# Reshaping a minibinder for nitrogen regulatory IIA protein

The starting design is a 76-residue minibinder with three helices, two of which rest against the nitrogen regulatory IIA protein of Rhodopseudomonas palustris. All structures and binding effects described here are computed, not measured.

Target sequence: MVIGDILLPAHVVVGLRCSDRAQLISELSSIASKTVALSQGLLSGRLLERERLGSTGVGDGVAIPHARFEKLAQPFALFARLQQPIDFDAIDGKTVDLVFLLLLPAASSREQLPLLASVARHLRQQAIARELRAAADASTAFQVLTRA

Starting binder sequence: QRRRESEEEERRRELMDKFIEPFLAYDDARENPAEFDEAKRKVRDAVRELRRFLRETGGDEEALAAFERFLERRRR

Co-folded model of the target and the binder:
């Protein structure tokens, strides 16, 4: 399973405004709730619970907030480039401006962890991150995200 | 010297990439005790490798401090 299998062009946002991690998760959950049949409150609550176990800020300005949901039938992905970098308690101490949300079915799947790791590695590549930060619109960012 | 600094940054990025999967597995497995012991071993091995790398390369103090905070939070 690769990024192009789960990310739709409509779920790429460039220039998302938020001031902190909690607001970011609230905004992402609001967007996702328009597609998945789960409320914004359920989504944000689970995502915040997961963040409390350990930040998903994986370094170099990248975060991959994610959580598992019992009533989710298939993965949902959402990419956001933030208008302003925010503190995310990332493992390298840097602020975050590239965010990849991943909502996962609660059904046990060992393939979900490799997916998370591959997303993190893709976004942390210097050339990819540079192109994502320079992308003029969501269509351009989508092409960079789904590049094989 | 510029080339040396670029190569060190590339190695640091590559080492962080190796750490990401164990790090995520540890945090994700905290809700599943059956998988938690294996995840702890993977994190412990990755931590040992990162410490060795930082000592051998002279260490980035900010990276080391962030890494030590990461370990402290996981002990709770």
């Amino acid at each position: 399973m690769v990024i192009g299998d789960i990310l739709l062009p409509a779920h790429v946002v460039v220039g998302l405004r938020c001031s902190d991690r909690a607001q970011l998760i609230s905004e992402l959950s609001s967007i996702a709730s328009k597609t998945v049949a789960l409320s914004q409150g359920l989504l944000s609550g689970r995502l915040l619970e997961r963040e409390r176990l350990g930040s998903t800020g994986v370094g170099d300005g990248v975060a991959i907030p994610h959580a598992r949901f019992e009533k989710l039938a298939q993965p949902f992905a959402l990419f956001a480039r933030l208008q302003q970098p925010i503190d995310f308690d990332a493992i390298d101490g840097k602020t975050v401006d590239l965010v990849f949300l991943l909502l996962l079915p609660a059904a046990s799947s060992r393939e979900q962890l490799p997916l998370l790791a591959s997303v993190a590695r893709h976004l942390r590549q210097q050339a990819i991150a540079r192109e994502l930060r320079a992308a003029a619109d969501a269509s351009t960012a989508f092409q960079v995200l789904t590049r094989a | 010297q510029r080339r040396r600094e670029s190569e060190e940054e590339e190695r640091r990025r590559e080492l962080m990439d190796k750490f990401i999967e164990p790090f995520l597995a540890y945090d994700d497995a905290r809700e599943n005790p059956a998988e938690f012991d294996e995840a702890k071993r993977k994190v412990r091995d990755a931590v040992r490798e990162l410490r060795r790398f930082l000592r051998e390369t002279g260490g980035d103090e900010e990276a080391l401090a962030a890494f030590e905070r990461f370990l402290e939070r996981r002990r709770r």

Helix 1 supplies most of the interface. In its middle, I20 and L24 lie on a nonpolar patch formed by target V58, I64, L116 and A120. Salt bridges flank the patch: binder R13 pairs with target D60, binder D17 with target R124, and binder D27 and D28 with target R50. From helix 3, F70 joins the binder's M16 and F23 around target I91.

Each candidate is built on the running best, initially this design, and compared with it.

## 1. Position 74

What does R to L at position 74, in helix 3, do?

Prediction: The substitution is favored by the calculation and enters the running best. The arginine rests against target G54, whereas leucine has no lasting partner. Elsewhere, binder I20 gains target A117, binder F23 gains target V58, and the binder's own D60 pairs with target K94. The benefit may therefore come from how the whole binder settles.

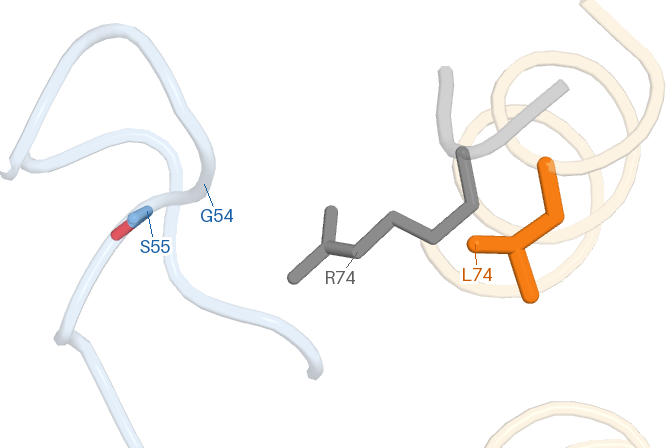
R to L at position 74 near target G54 and S55, with the old side chain gray, the new one orange and target residues blue. The close-ups each come from a single predicted structure, whose polar contacts are dashed; the text counts only contacts that most of the models share.

## 2. Position 28

How does D to F at position 28, late in helix 1, fare?

Prediction: It is predicted to be neutral, and the running best stands. The aspartate now only grazes the target, while the ring reaches target R68, L104, S109, Q112, L113 and L116. Binder D17 loses contact with target R121. Covering more surface does not by itself improve a design.

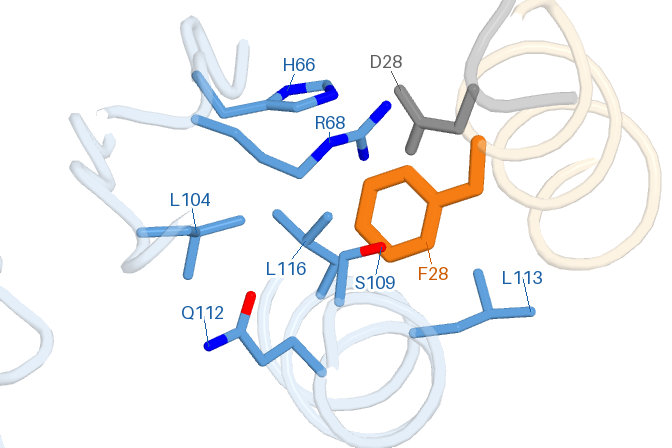
D to F at position 28, with target H66, R68, L104, Q112, L113 and L116.

## 3. Positions 24 and 28

What if L to F at position 24 accompanies D to F at position 28?

Prediction: The pair is superior by the score, and both are kept. Binder F24 retains the leucine's contacts with target L116 and A117 and trades target I64 for H66 and L113. One turn along, binder F28 also covers target L113 and L116, nonpolar partners well suited to aromatic rings. Since F28 alone is neutral, F24 appears to make the difference, by itself or with its neighbor.

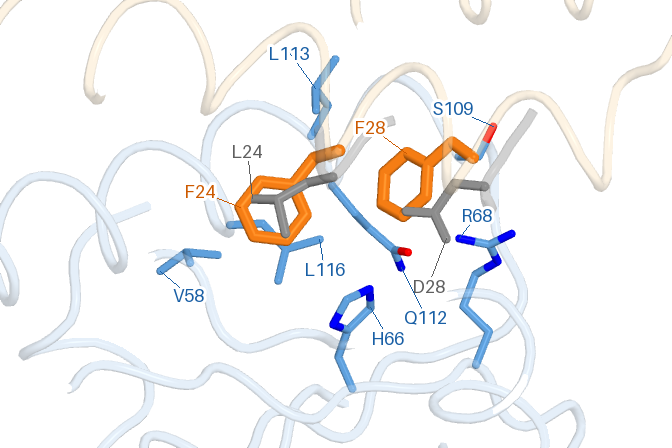
L to F at position 24 and D to F at position 28, with target V58, H66, R68, Q112, L113 and L116.

## 4. Positions 13 and 25

What comes of R to F at position 13 with A to Q at position 25, both in helix 1?

Prediction: The candidate is about level by the score, so neither is kept. Position 13 exchanges a hydrogen bond to target Q126 for packing against target R124 and Q125. Binder Q25 leans on target L113, which alanine hardly reaches. Binder D17 switches its salt bridge from target R124 to R121, and binder R69 loses target D89, so gains and losses may cancel.

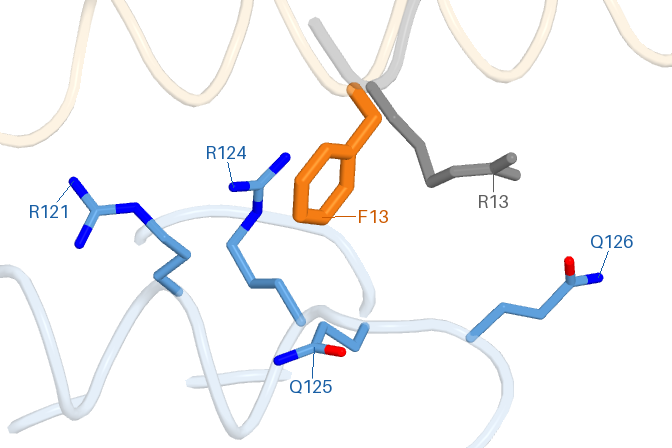
R to F at position 13, with target R121, R124, Q125 and Q126.

## 5. Position 17

Does D to N at position 17, in helix 1, make a difference?

Prediction: The calculation has no clear preference, and aspartate stays. Its salt bridge to target R124 becomes a hydrogen bond, joined by a backbone hydrogen bond with target R121. An uncharged polar group seems an adequate partner for these arginines.

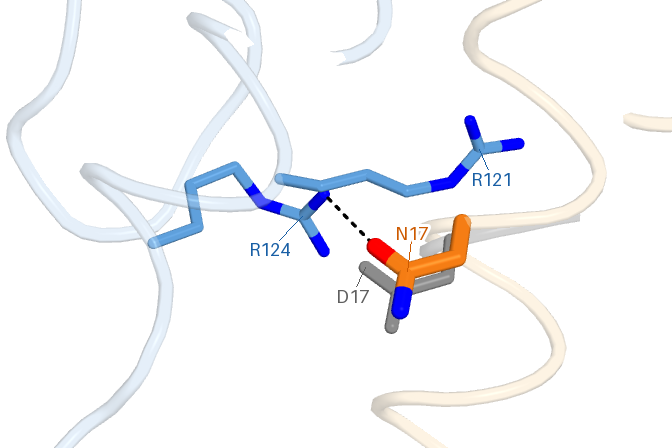
D to N at position 17, with target R121 and R124.

## 6. Position 66

What happens with A to G at position 66, in helix 3?

Prediction: This is predicted to be beneficial and is carried forward. Alanine skims the target loop from A90 to G93, while glycine only brushes target I91. A backbone-to-backbone hydrogen bond appears between binder A63 and target D92. Glycine usually costs a helix some stability, but removing the methyl group may let this one approach the loop more closely.

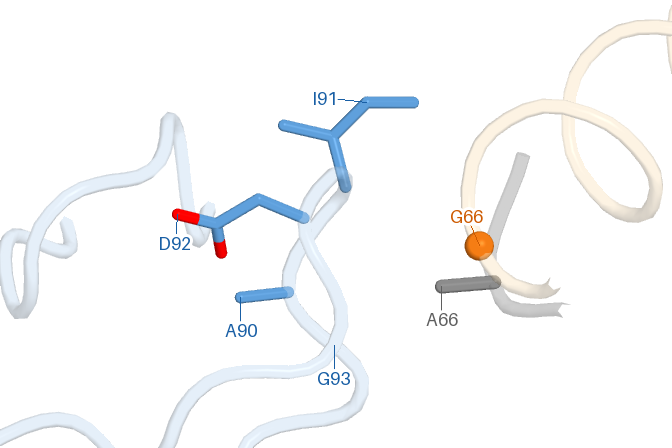
A to G at position 66, beside target A90, I91, D92 and G93.

## 7. Position 19

How does helix 1 respond to F to I at position 19?

Prediction: The candidate is inferior by the score and is dropped. Phenylalanine lies against target I91, which the shorter, beta-branched isoleucine scarcely reaches. Binder I20, F23 and F28 also lose contacts with target A117, V58 and L113 respectively, suggesting looser packing along the helix.

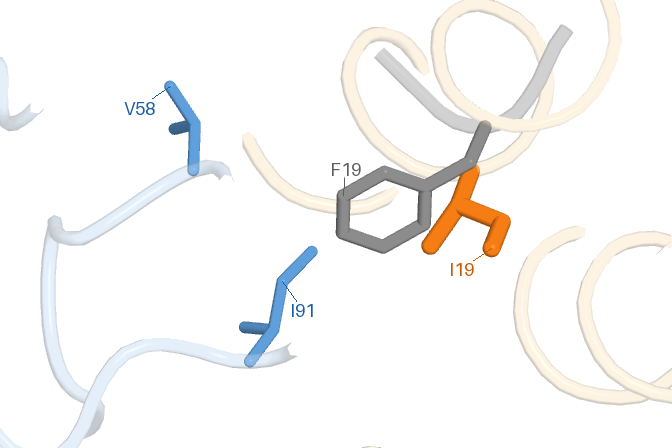
F to I at position 19, with target V58 and I91.

## 8. Position 30

What about R to N at position 30, at the end of helix 1?

Prediction: It is disfavored by the calculation, so arginine remains. Although close to the like charge of target R50, the arginine lies against target L53 and hydrogen bonds to its backbone. Asparagine holds no stable contact, probably for lack of reach. The salt bridge from binder E31 to target R68 also disappears, as does binder A63's backbone bond.

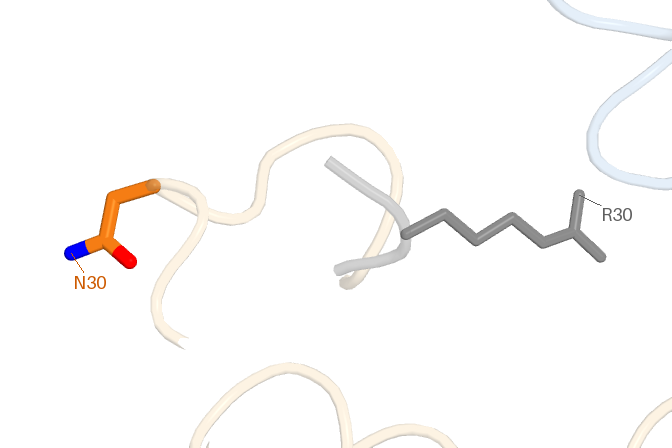
R to N at position 30, with the old binder laid onto the new pose and no target residue near enough to draw.

## 9. Position 67

What is the effect of F to P at position 67, in helix 3?

Prediction: The effect is predicted to be neutral, and proline is not adopted. It keeps the ring's contact with target I91 but gives up target D92. Binder F23 gains packing while binder M16 loses some and I20 changes partners. Proline normally strains a helix, and the contacts do not clearly explain this tolerance.

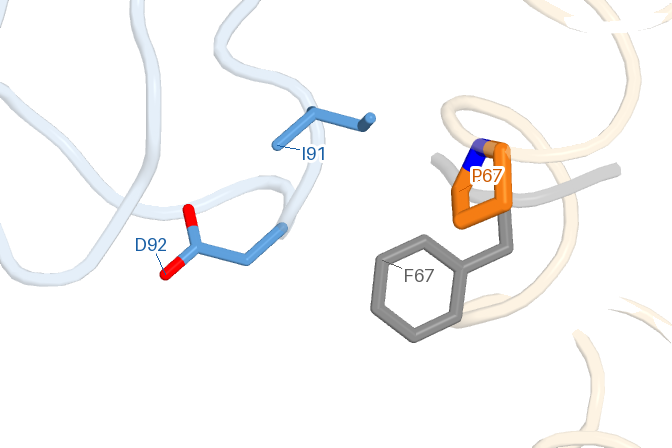
F to P at position 67, with target I91 and D92.

## 10. Positions 30 and 67

How do R to M at position 30 and F to W at position 67 fare together?

Prediction: Together they are predicted to be deleterious, and both are discarded. Methionine still touches target L53, but its side chain cannot donate arginine's hydrogen bond. Tryptophan keeps target I91 and loses target D92, which also loses its bond to binder A63. Either substitution could be responsible.

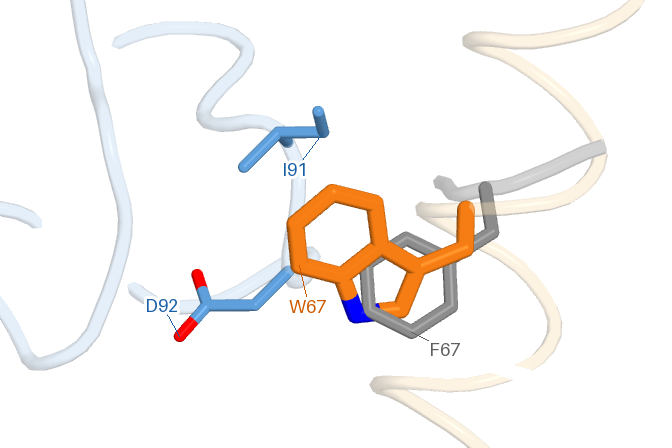
F to W at position 67, with target I91 and D92.

## 11. Positions 20 and 60

What follows from I to M at position 20, in helix 1, plus D to N at position 60, in a binder loop?

Prediction: The calculation disfavors the pair, leaving the running best unchanged. Methionine keeps target V58 and A120 but swaps target A117 for R124. Asparagine gives up the salt bridge to target K94, and binder A63's backbone bond goes too. A poorer hold on that target loop is plausible, though neither substitution is tested alone.

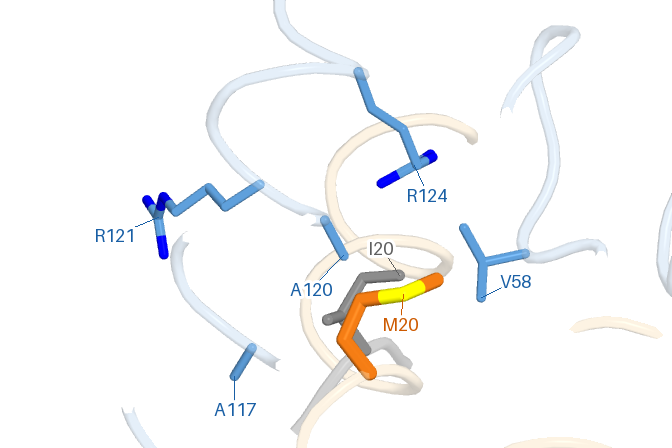
I to M at position 20, with target V58, A117, A120, R121 and R124.

## 12. Position 19

What does F to M at position 19 do?

Prediction: Methionine is superior by the score and joins the running best. Like phenylalanine, it rests on target I91, and now binder F23 does too. Its flexible, unbranched chain may offer the reach that isoleucine lacks while leaving more room for F23 than a ring does.

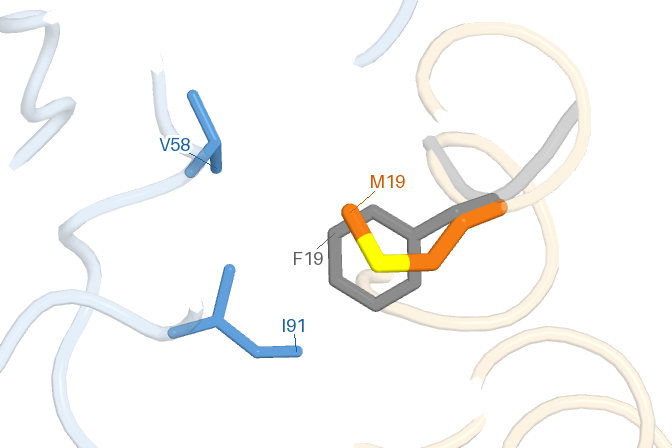
F to M at position 19, with target V58 and I91.

## 13. Position 23

How does F to Y at position 23, in helix 1, compare?

Prediction: The substitution is predicted to be deleterious and is set aside. Tyrosine preserves the contacts with target V58 and I91 and adds a hydrogen bond to the backbone of target S55. Binder E21 loses its packing against target R121. Taking the hydroxyl out of water may cost more than the new bond returns.

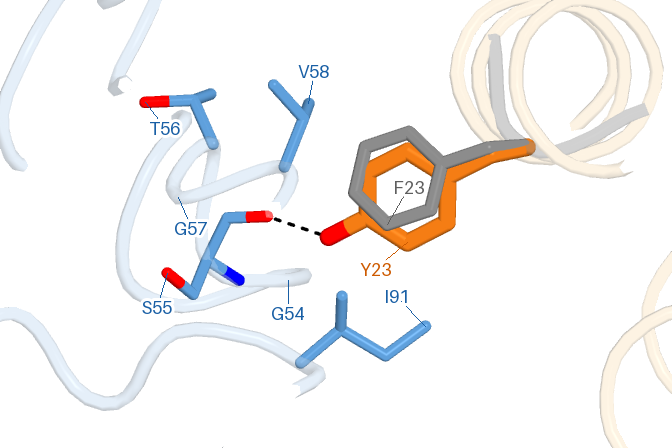
F to Y at position 23, with target G54 through V58 and I91.

## 14. Positions 23 and 31

What if F to Y at position 23 comes with E to D at position 31, in the loop after helix 1?

Prediction: This candidate is inferior by the score, and neither is retained. Tyrosine bonds to the backbone of target G54 and S55 but leaves target V58 and I91. The shorter aspartate loses glutamate's salt bridge to target R68, and binder D17 and E21 lose contacts with target R121. Tyrosine is already disfavored alone, so the aspartate's share is uncertain.

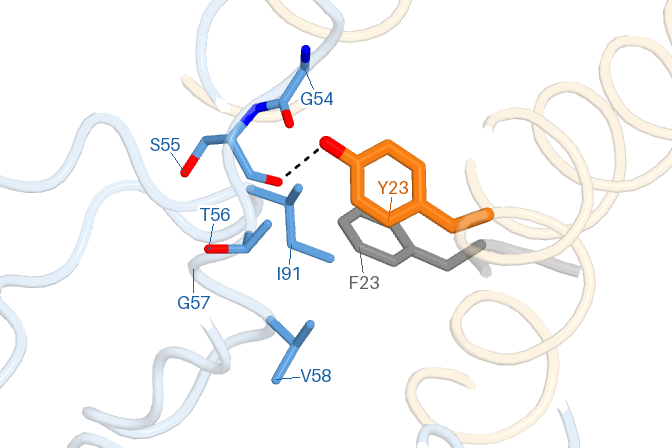
F to Y at position 23, near target G54, S55, V58 and I91.

## 15. Positions 62 and 70

How does helix 3 take E to Q at position 62 with F to Y at position 70?

Prediction: The combination is disfavored by the calculation and goes no further. Glutamate makes only glancing contact, whereas glutamine lies against target G93 and K94 and bonds to the G93 backbone. Either ring at position 70 touches target I91. The losses may outweigh the gains: binder A63 lets go of target D92, and binder D17 and E21 lose contacts with target R121.

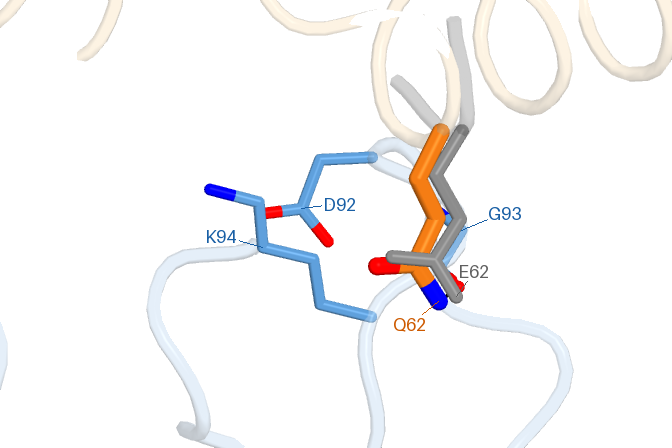
E to Q at position 62, with target D92, G93 and K94.

## 16. Positions 13 and 54

What results from R to S at position 13 and L to H at position 54, in helices 1 and 2?

Prediction: The pair is predicted to be beneficial, and both are carried forward. Arginine engages target D60, R124 and Q126, while serine merely grazes target R124. Binder E9 picks up a hydrogen bond to target Q126. Position 54 has no persistent target contact before or after. These contacts do not explain the gain, and neither substitution can be credited alone.

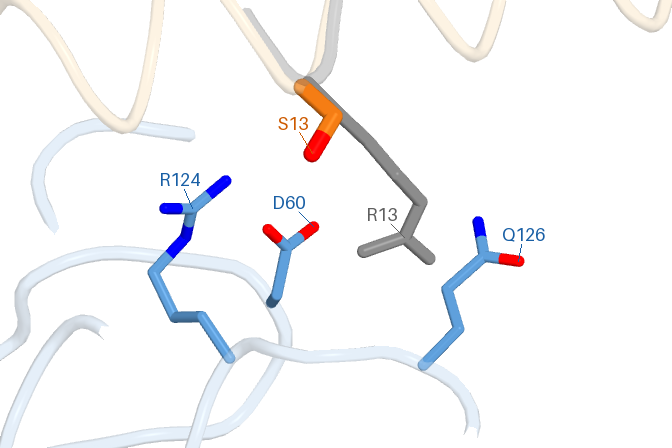
R to S at position 13, with target D60, R124 and Q126.

## 17. Position 17

How does D to N at position 17 behave in the current running best?

Prediction: It is predicted to be neutral, and aspartate is retained. Both residues make a backbone hydrogen bond with target R121, and the salt bridge to target R124 again becomes a hydrogen bond. The charge seems dispensable in both settings.

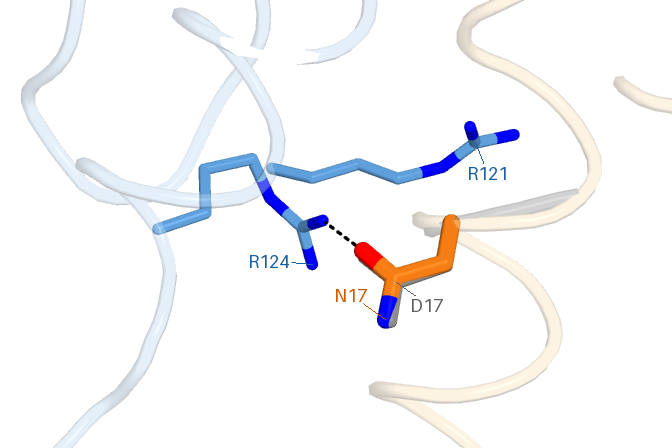
D to N at position 17, beside target R121 and R124.

## 18. Position 16

What happens with M to W at position 16, in helix 1?

Prediction: The calculation strongly disfavors it, so methionine stays. Methionine rests on target R124, while tryptophan also touches target V58, G59, I91 and D92. Around it, binder D17 shifts its salt bridge from target R124 to R121, binder E21 loses its bridge to target R121, and binder E9 loses target Q126. The bulky ring probably wins its contacts by disturbing this polar network.

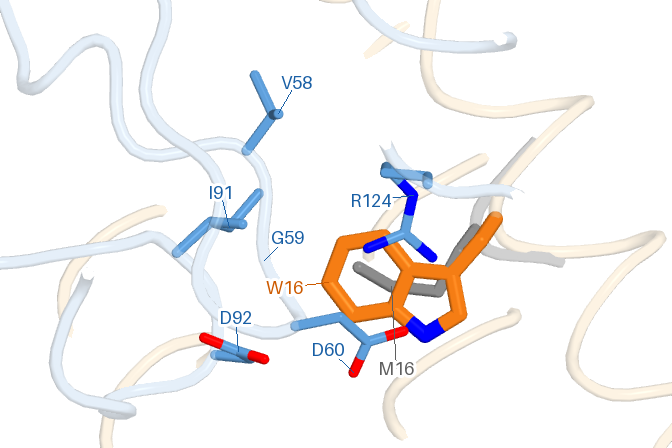
M to W at position 16, with target V58, G59, D60, I91, D92 and R124.

## The final design

The overall best is candidate 16, which is far superior to the start by the score and has a confidently predicted interface. Its new residues are S13, M19, F24, F28, H54, G66 and L74.

Final binder sequence: QRRRESEEEERRSELMDKMIEPFFAYDFARENPAEFDEAKRKVRDAVRELRRFHRETGGDEEALAGFERFLERLRR

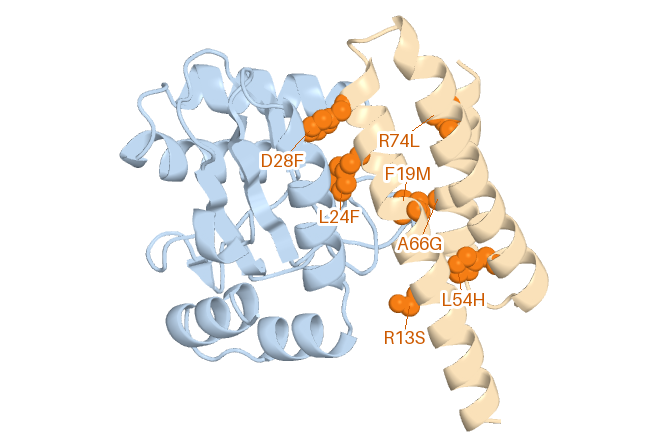
The whole final complex, with the target pale blue, the binder pale orange and side chains that differ from the start as orange spheres.

## What this target wants from a binder

The predictions favor a nonpolar face on helix 1. Binder F24 and F28 together cover target L113 and L116, with binder I20 alongside on target A117 and A120. Target I91 is a second anchor, surrounded by binder M19, F23, F67 and F70. Flexible methionine is preferred at binder position 19, and glycine at position 66, where helix 3 passes the target loop.

Around the rim, the modelled interface uses binder acids D17, E21, D27, E31 and D60 to meet target R124, R121, R50, R68 and K94 respectively, though asparagine serves about as well at position 17. Long, hydrogen-bonding arginine is preferred at binder position 30, while leucine is favored over it at position 74.

The predictions argue against isoleucine at binder position 19, tyrosine at 23, asparagine at 30 and especially tryptophan at 16. They favor side chains that fit while preserving their neighbors' interactions, and extra contacts alone are a poor guide.